Target, large ribosomal subunit protein uL18 from the DPANN group: MKKQIKLYKKRRIEGKTDYRKRLVLLKSRSPRFVVRKSNKYLMLQVVEDIQAQDTVVQSFSTKSLLKHGWPKEKDGSLKSVSAAYLGGIALGKKVSGKIKGRIILDAGLIPNTKGSRIYAAVKGFADAGMKIPFDEKVAPEKGKIEKFPFFAAVKKNVEGLK

Starting design, a 94-residue minibinder: MSLKEKYLEKYEENEELRKIVDELAEILKKILKEEKMSLEDFERMIELASKEKDREIRKALKKAILDLYWLYSDDKTYEKGKDLYFKVKREINQ

Co-folded model of the target and the binder:
Amino acid sequence: MKKQIKLYKKRRIEGKTDYRKRLVLLKSRSPRFVVRKSNKYLMLQVVEDIQAQDTVVQSFSTKSLLKHGWPKEKDGSLKSVSAAYLGGIALGKKVSGKIKGRIILDAGLIPNTKGSRIYAAVKGFADAGMKIPFDEKVAPEKGKIEKFPFFAAVKKNVEGLK
Amino acid sequence: MSLKEKYLEKYEENEELRKIVDELAEILKKILKEEKMSLEDFERMIELASKEKDREIRKALKKAILDLYWLYSDDKTYEKGKDLYFKVKREINQ
Repeated sequence: MKKQIKLYKKRRIEGKTDYRKRLVLLKSRSPRFVVRKSNKYLMLQVVEDIQAQDTVVQSFSTKSLLKHGWPKEKDGSLKSVSAAYLGGIALGKKVSGKIKGRIILDAGLIPNTKGSRIYAAVKGFADAGMKIPFDEKVAPEKGKIEKFPFFAAVKKNVEGLK
Repeated sequence: MSLKEKYLEKYEENEELRKIVDELAEILKKILKEEKMSLEDFERMIELASKEKDREIRKALKKAILDLYWLYSDDKTYEKGKDLYFKVKREINQ
């Protein structure tokens, strides 16, 4: 009796932990929009899990905005809300022909607060036509996104990326 | 004693926790088999996850359920639950 009851409980619990493994595996198979910070830049990536290995489909560093009209004298602002938004557009345009399905945000350990650069990156990615959930109630203010006088010129340049 | 063994002990001692986990598992099995998630499933899973008393586990469960709803609902179904989706997302980010 006790041994049989103990075995039954063990198998039942093991079955329940199996559903958690399935949920994790499903999330790892979906394309992820990855946002990571470095000392000076944001690194934005779309990553797919192919056969349990993360494969970078496309990347874009906000450092590359310097090639698209961002002034060198303003390279200290390449982690800003404005840079995150423009980087999101750039990555979205570069990946739009490669990924058709829904994408999940993966911000890692970066705090994801209202008006954050993470939400700015997501907004830019979504504005580029990518399928990612975006909540307008936490969106960065337009004034923060368009802070710099050169914003419109850079935006035009990254919107032309493929 | 491992963390798994401690969880199993708590699971066996708490009938309410057992019911919550069992129902979450059944709904998940249905979603994965059908590769489709209804608004009713979404609402029920959020309700069940809200009963988890450990704050970090509750947030992790809700985050997983949000991702599942995004990935497995069609466009029409997603739009029906979109307000709840973002309400919960804002809640767990506080």

The site has two parts. Binder helices 1, 2 and 4 meet a helical stretch of the target bearing Tyr19, Arg20, Arg22, Leu23 and Leu26. Binder helices 4 and 5 cover the target loops around Arg102 to Ile104 and Lys131 to Asp135. All structures and binding effects here are computed predictions, not experimental measurements. Each step makes one change to the parent sequence, meaning the best design so far.

Step 1 is F86M, in binder helix 5, where Phe86 rests against target Pro133, Phe134 and Asp135. The predicted interaction of the F86M variant loses a great deal of strength against the parent sequence, and the change is dropped. No reliable bound arrangement emerges, so Met86 has no contacts to inspect. Methionine is hydrophobic too, but a flexible chain is probably a poor substitute for a broad, rigid ring on this loop.

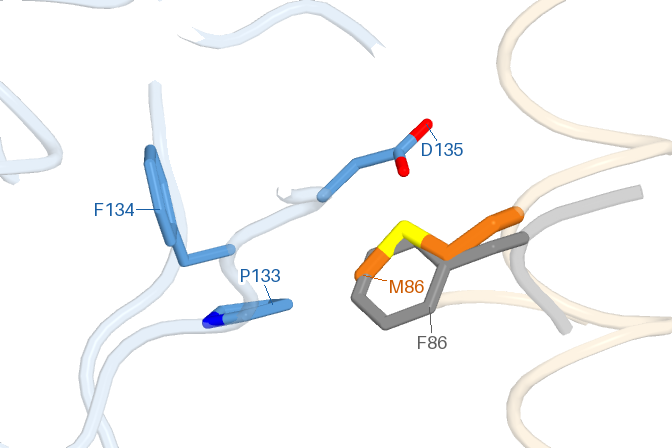
F86M beside target Pro133, Phe134 and Asp135, with the old side chain in gray, the new one in orange and target residues in blue. In every panel, a dashed line is a polar contact in that particular model; only those that persist from model to model count as bonds in the text.

Step 2 is Y78R, also in helix 5. Tyr78 only grazes target Pro133. Carrying Y78R, the binder is predicted to bind far worse than the parent sequence, which stays as it is. The variant cannot be placed on the target with confidence. The change removes an aromatic ring and brings a positive charge into the neighborhood of target Arg102, and either could account for the loss.

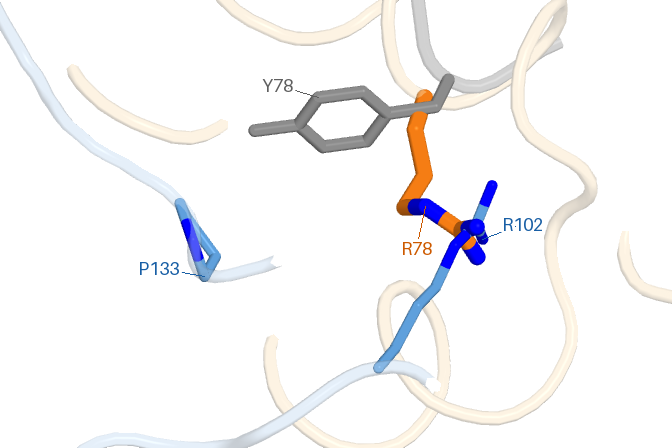
Y78R with target Arg102 and Pro133, the variant overlaid on the parent's pose.

Step 3 is L8F, in helix 1, where Leu8 has no consistent contact with the target. The binder with L8F roughly matches the parent sequence in predicted binding and is not kept. The pose moves, but Phe8 finds no lasting partner either. Extra hydrophobic surface presumably earns little when nothing on the target covers it.

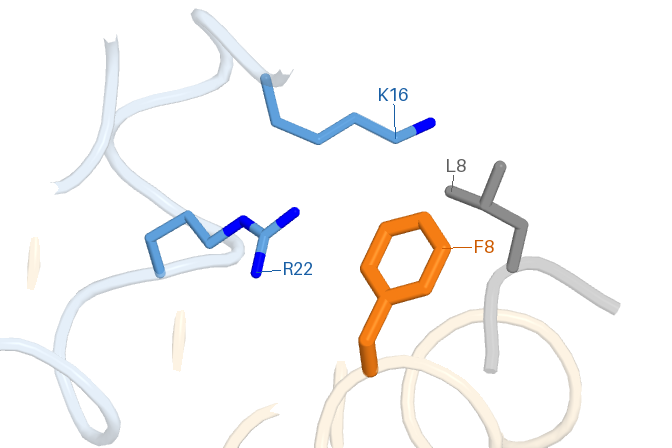
L8F with target Lys16 and Arg22, the parent binder overlaid on the new pose.

Step 4 is L71H, in helix 4. Leu71 sits against target Ser30 and Ile104. Upon L71H, the complex is expected to form far less readily, so leucine stays. The prediction settles on no trustworthy pose. A likely reason is that the polar, flat histidine ring fits badly where an aliphatic side chain meets the target's isoleucine, since burying polar atoms without partners is costly.

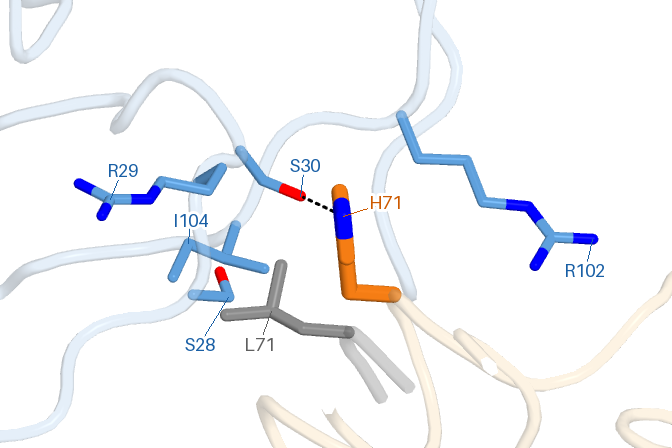
L71H among target Ser28, Arg29, Ser30, Arg102 and Ile104.

Step 5 is L68W, a turn earlier in helix 4, where Leu68 touches target Leu26. The modelled interaction of the L68W variant keeps about the strength of the parent sequence, and the change is set aside. Trp68 meets target Val24 instead, the binder shifts, and binder Ala64 loses touch with target Leu23. The larger ring appears to trade one hydrophobic contact for another without net benefit.

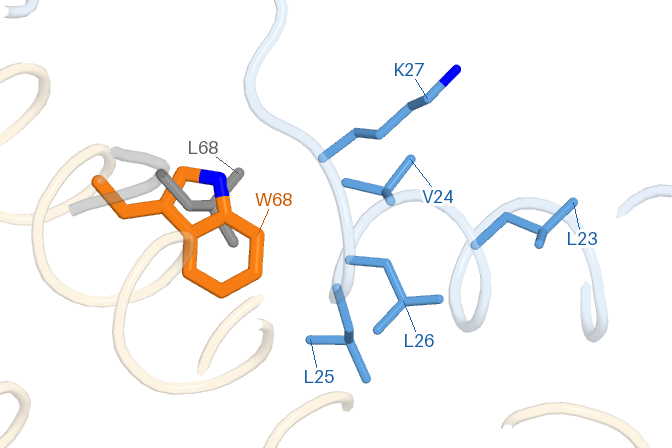
L68W beside the target stretch from Leu23 to Lys27.

Step 6 is L71V, returning to the leucine that lies on target Ser30 and Ile104. Carrying L71V, the binder is predicted to bind much like the parent sequence, which is retained. In a shifted pose, Val71 still reaches Ile104 but no longer Ser30. Read alongside the histidine result, this suggests that nonpolar contact with Ile104 matters more than the length of the side chain.

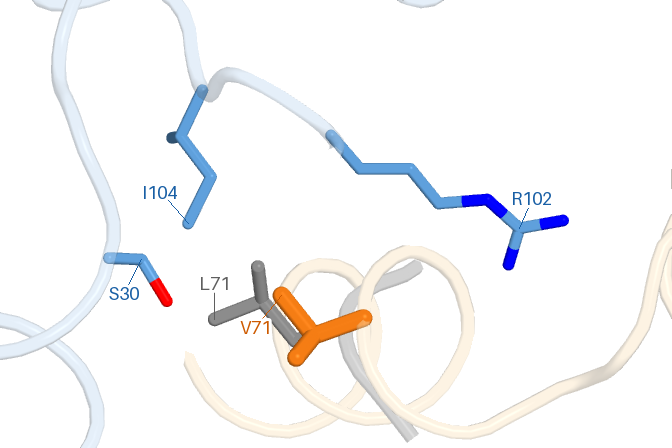
L71V with target Ser30, Arg102 and Ile104.

Step 7 is Y78W, at the helix 5 tyrosine that just brushes target Pro133. The binder with Y78W is predicted to outbind the parent sequence and becomes the new parent. Trp78 now lies properly against Pro133. The pose also shifts, bringing binder Lys4 against target Lys21 despite their like charges. Proline rings pair well with aromatic faces, and the larger indole probably closes a gap that tyrosine leaves. Arginine, with no aromatic ring, could not offer the same fit.

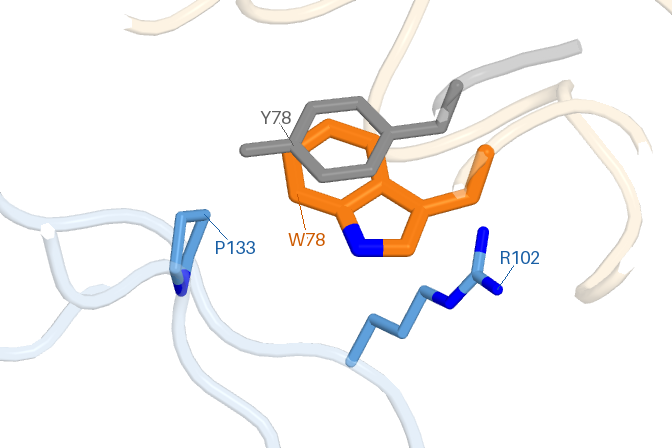
Y78W with target Arg102 and Pro133.

Step 8 is R18S, in helix 2. Arg18 lies near the like-charged target Arg12 in the starting design, but holds no steady contact in the present parent. Upon R18S, the complex is predicted to form about as readily, and the change is not adopted. Ser18 touches Arg12 and hydrogen bonds to it. As the pose moves, binder Tyr11 reaches target Lys9 and binder Ile57 reaches target Arg20, while binder Lys4 and Tyr7 leave target Lys21 and Arg20, respectively. These gains and losses may simply cancel.

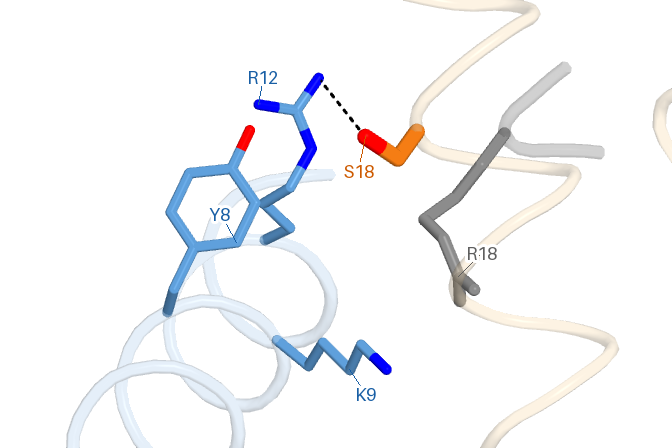
R18S with target Tyr8, Lys9 and Arg12.

Step 9 is L61I, in helix 4, where Leu61 skims target Leu23 and Val24. The computed interaction of the L61I variant holds about level with the parent sequence, so leucine remains. Ile61 makes an equally faint contact, now with target Tyr19. The shifted pose puts binder Tyr72 on target Leu26 and takes binder Tyr7 off target Arg20. Exchanging similar side chains at a marginal contact seems to rearrange the packing without adding to it.

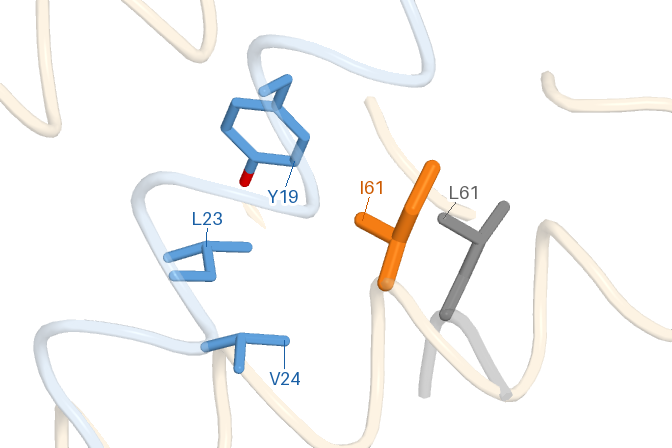
L61I with target Tyr19, Leu23 and Val24.

Step 10 is A60W, next door in helix 4. Ala60 scarcely reaches target Leu23 and Val24. Carrying A60W, the binder is expected to bind about as well as the parent sequence, which stands. Trp60 does rest on Val24, while binder Lys4 parts from target Lys21. As at position 68, a tryptophan on Val24 brings no clear advantage, perhaps because much of the ring stays exposed.

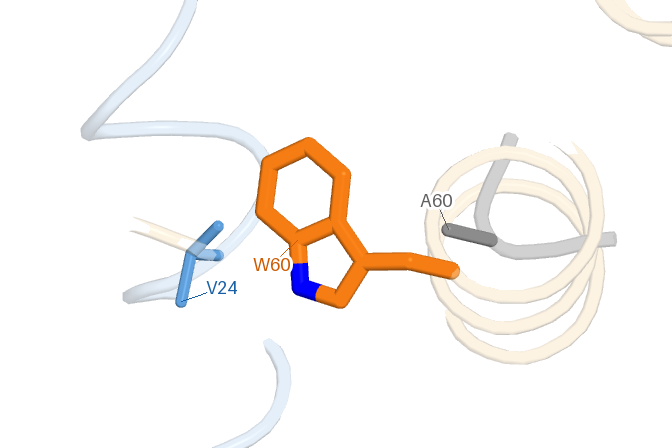
A60W beside target Val24.

Step 11 is F86Y, adding a hydroxyl to the ring that covers target Pro133, Phe134 and Asp135. The binder with F86Y underperforms the parent sequence in predicted binding and is discarded. Tyr86 keeps those contacts and even hydrogen bonds to the backbone of Phe134. The pose shifts, however, with binder Leu28 leaving target Leu23 and binder Tyr11 meeting target Arg12. The new bond may not repay the cost of stripping water from the hydroxyl and repositioning the binder.

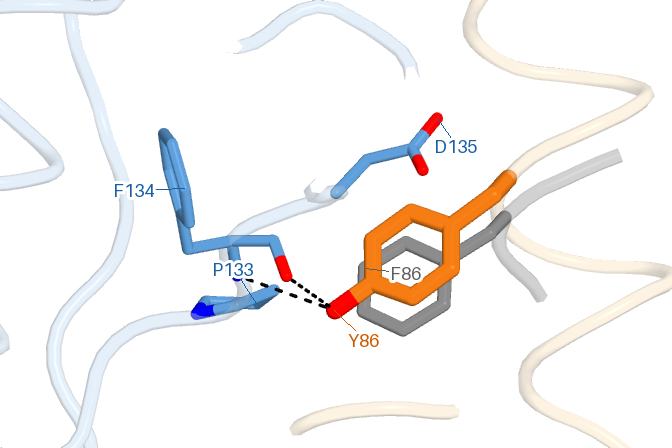
F86Y against target Pro133, Phe134 and Asp135.

Step 12 is E13S, in helix 1, where Glu13 has no regular partner on the target. Upon E13S, the modelled complex forms about as readily as before, and the parent sequence is unchanged. Ser13 also stays out of the interface. The contact between binder Lys4 and target Lys21 disappears again with no evident cost, which suggests it is not the source of the gain from Y78W.

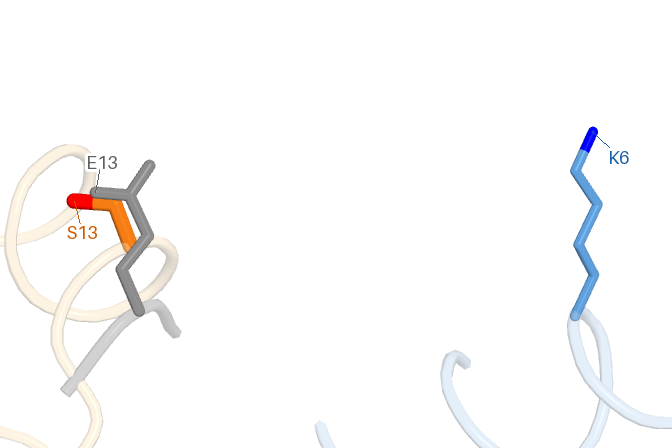
E13S with target Lys6.

Step 13 is F86A, cutting the ring on target Pro133, Phe134 and Asp135 back to a methyl group. The interaction made by the F86A variant is predicted to be far weaker than that of the parent sequence, so Phe86 stays. As with methionine, no dependable pose results. Taken together, the substitutions here point to a need for an aromatic ring, preferably one without a polar tip.

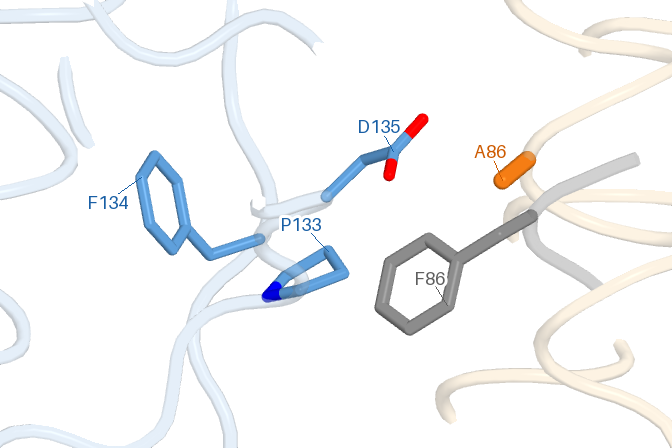
F86A with target Pro133, Phe134 and Asp135.

Step 14 is W70F, in helix 4. Trp70 lies against target Arg102, Lys131, Ile132 and Pro133. Its backbone hydrogen bonds to Arg102, and its side chain to the backbone of target Ile103. Carrying W70F, the binder is predicted to bind far worse than the parent sequence, and the change is rejected. Phe70 keeps the backbone bond and much of the packing, but loses Lys131 and the bond to Ile103. Binder Lys63 also ends up near the like-charged target Lys27. Phenylalanine is smaller and has no ring NH to donate, so tryptophan probably ties the two target loops together through both size and hydrogen bonding.

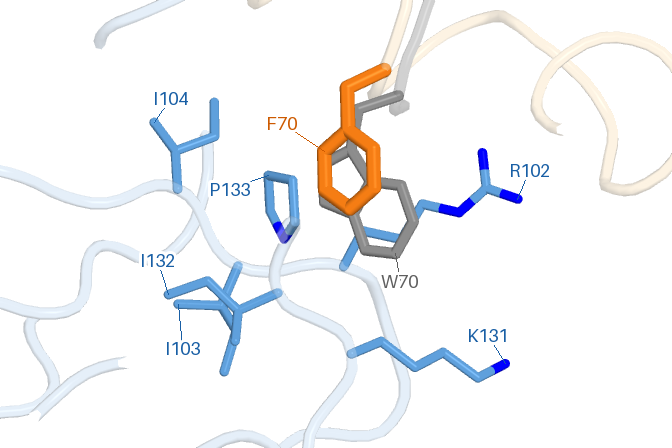
W70F with target Arg102 to Ile104 and Lys131 to Pro133.

Step 15 is K89F, in helix 5, where Lys89 makes no persistent contact with the target. The binder with K89F is computed to outbind the parent sequence, making Y78W+K89F the new parent. Phe89 settles on target Leu105, Ala107 and Tyr119. In the shifted pose, binder Lys63 hydrogen bonds to the backbone of Leu105, and binder Lys82 takes over the salt bridge to target Asp135 from binder Arg90, which also moves away from target Lys137. Covering a hydrophobic patch that lysine leaves unused is the likeliest reason, though the rearranged polar contacts may contribute.

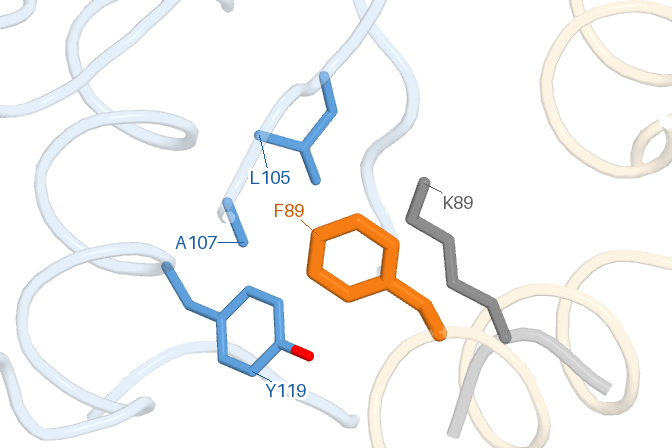
K89F with target Leu105, Ala107 and Tyr119.

Step 16 is K82E, in helix 5, at the lysine that now leans on target Asp135 and forms a salt bridge with it. Upon K82E, the complex is predicted to form less readily, and Lys82 is kept. Glu82 holds no stable contact. Binder Arg90 regains its bridge to Asp135, but binder Phe86 loses contact with target Tyr119 and Val138. The reversed charge probably repels Asp135 and loosens the nearby packing, and the substitute bridge does not appear to compensate.

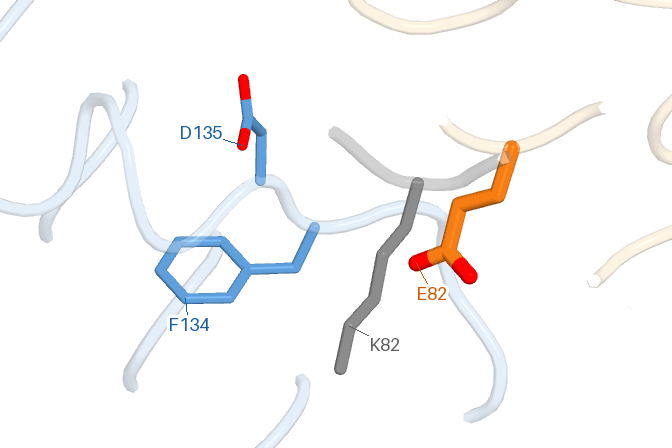
K82E with target Phe134 and Asp135.

Step 17 is E12R, in helix 1. Glu12 has only glancing contact with target Lys9, Ile13 and Lys16. The predicted interaction of the E12R variant keeps roughly the strength of the parent sequence, and the change is left out. The new arginine finds no steady partner. Unlike the reversal at position 82, this one disturbs no established salt bridge, which may be why it is tolerated.

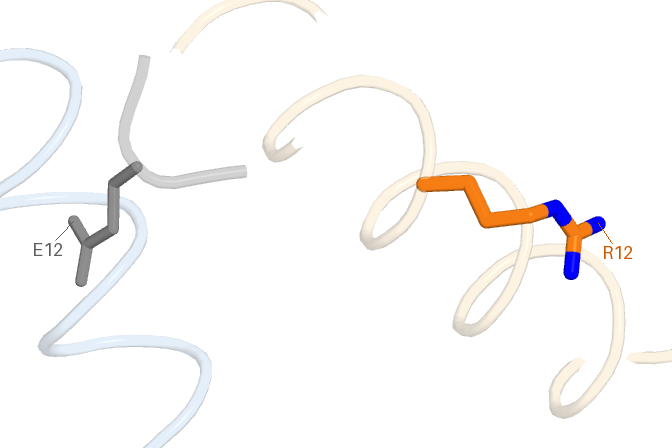
E12R with the parent binder overlaid on the new pose and no target residue near enough to draw.

Step 18 is A25I, in helix 2, where Ala25 touches target Arg22. Carrying A25I, the binder is expected to bind much like the parent sequence, so alanine stays. Ile25 contacts target Leu25 instead. The pose shifts, placing binder Leu61 on target Leu23 and binder Arg90 on target Asn112 and Thr113. The contacts do not explain why this added packing brings no gain.

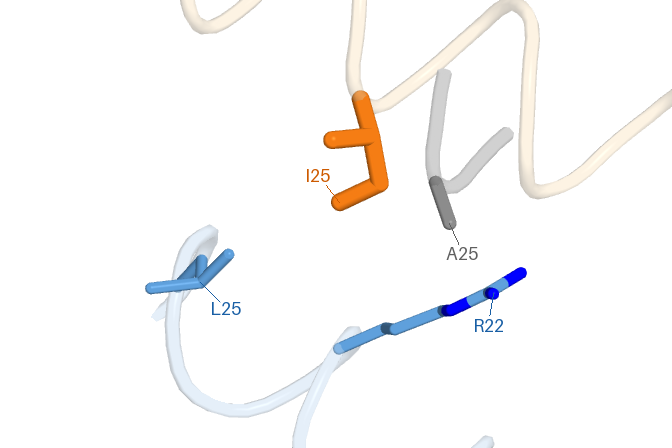
A25I with target Arg22 and Leu25.

The best design overall is Y78W+K89F. It is predicted to bind far better than the starting design, and its interface is modelled with confidence.

Final sequence: MSLKEKYLEKYEENEELRKIVDELAEILKKILKEEKMSLEDFERMIELASKEKDREIRKALKKAILDLYWLYSDDKTWEKGKDLYFKVFREINQ

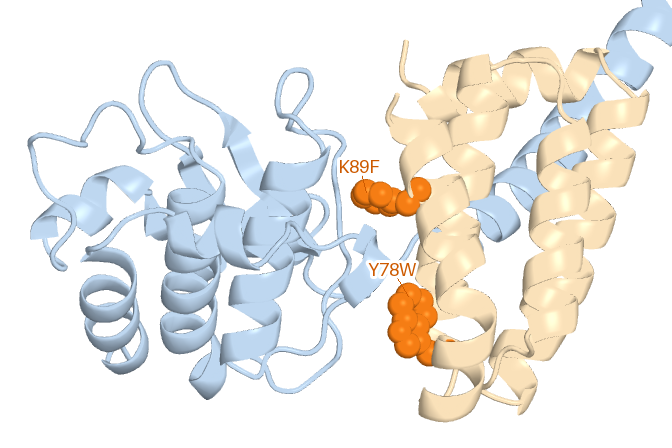
The whole final complex, with the target in pale blue, the binder in pale orange and the changed side chains, Trp78 and Phe89, as orange spheres.

For this target, the predictions favor a binder that presents aromatic side chains from helices 4 and 5 to the target's loops. Binder position 70 calls for tryptophan, which spans both loops and donates a hydrogen bond to the backbone of target Ile103. Position 86 does best with phenylalanine on target Pro133 to Asp135. Tryptophan at 78 adds a broad face against target Pro133, and phenylalanine at 89 covers target Leu105, Ala107 and Tyr119. Around these rings, position 71 suits an aliphatic residue, leucine or valine, on target Ile104, and position 82 suits a lysine facing target Asp135.

The predictions argue against removing the ring at binder position 86 or giving it a hydroxyl, and against phenylalanine at 70, histidine at 71, arginine at 78 and glutamate at 82. The changes tried in helices 1 and 2 and at positions 60, 61 and 68 leave predicted binding about level, even when they create contacts. What this target appears to reward is well-fitted aromatic packing on and beside its loops, supported by a complementary charge.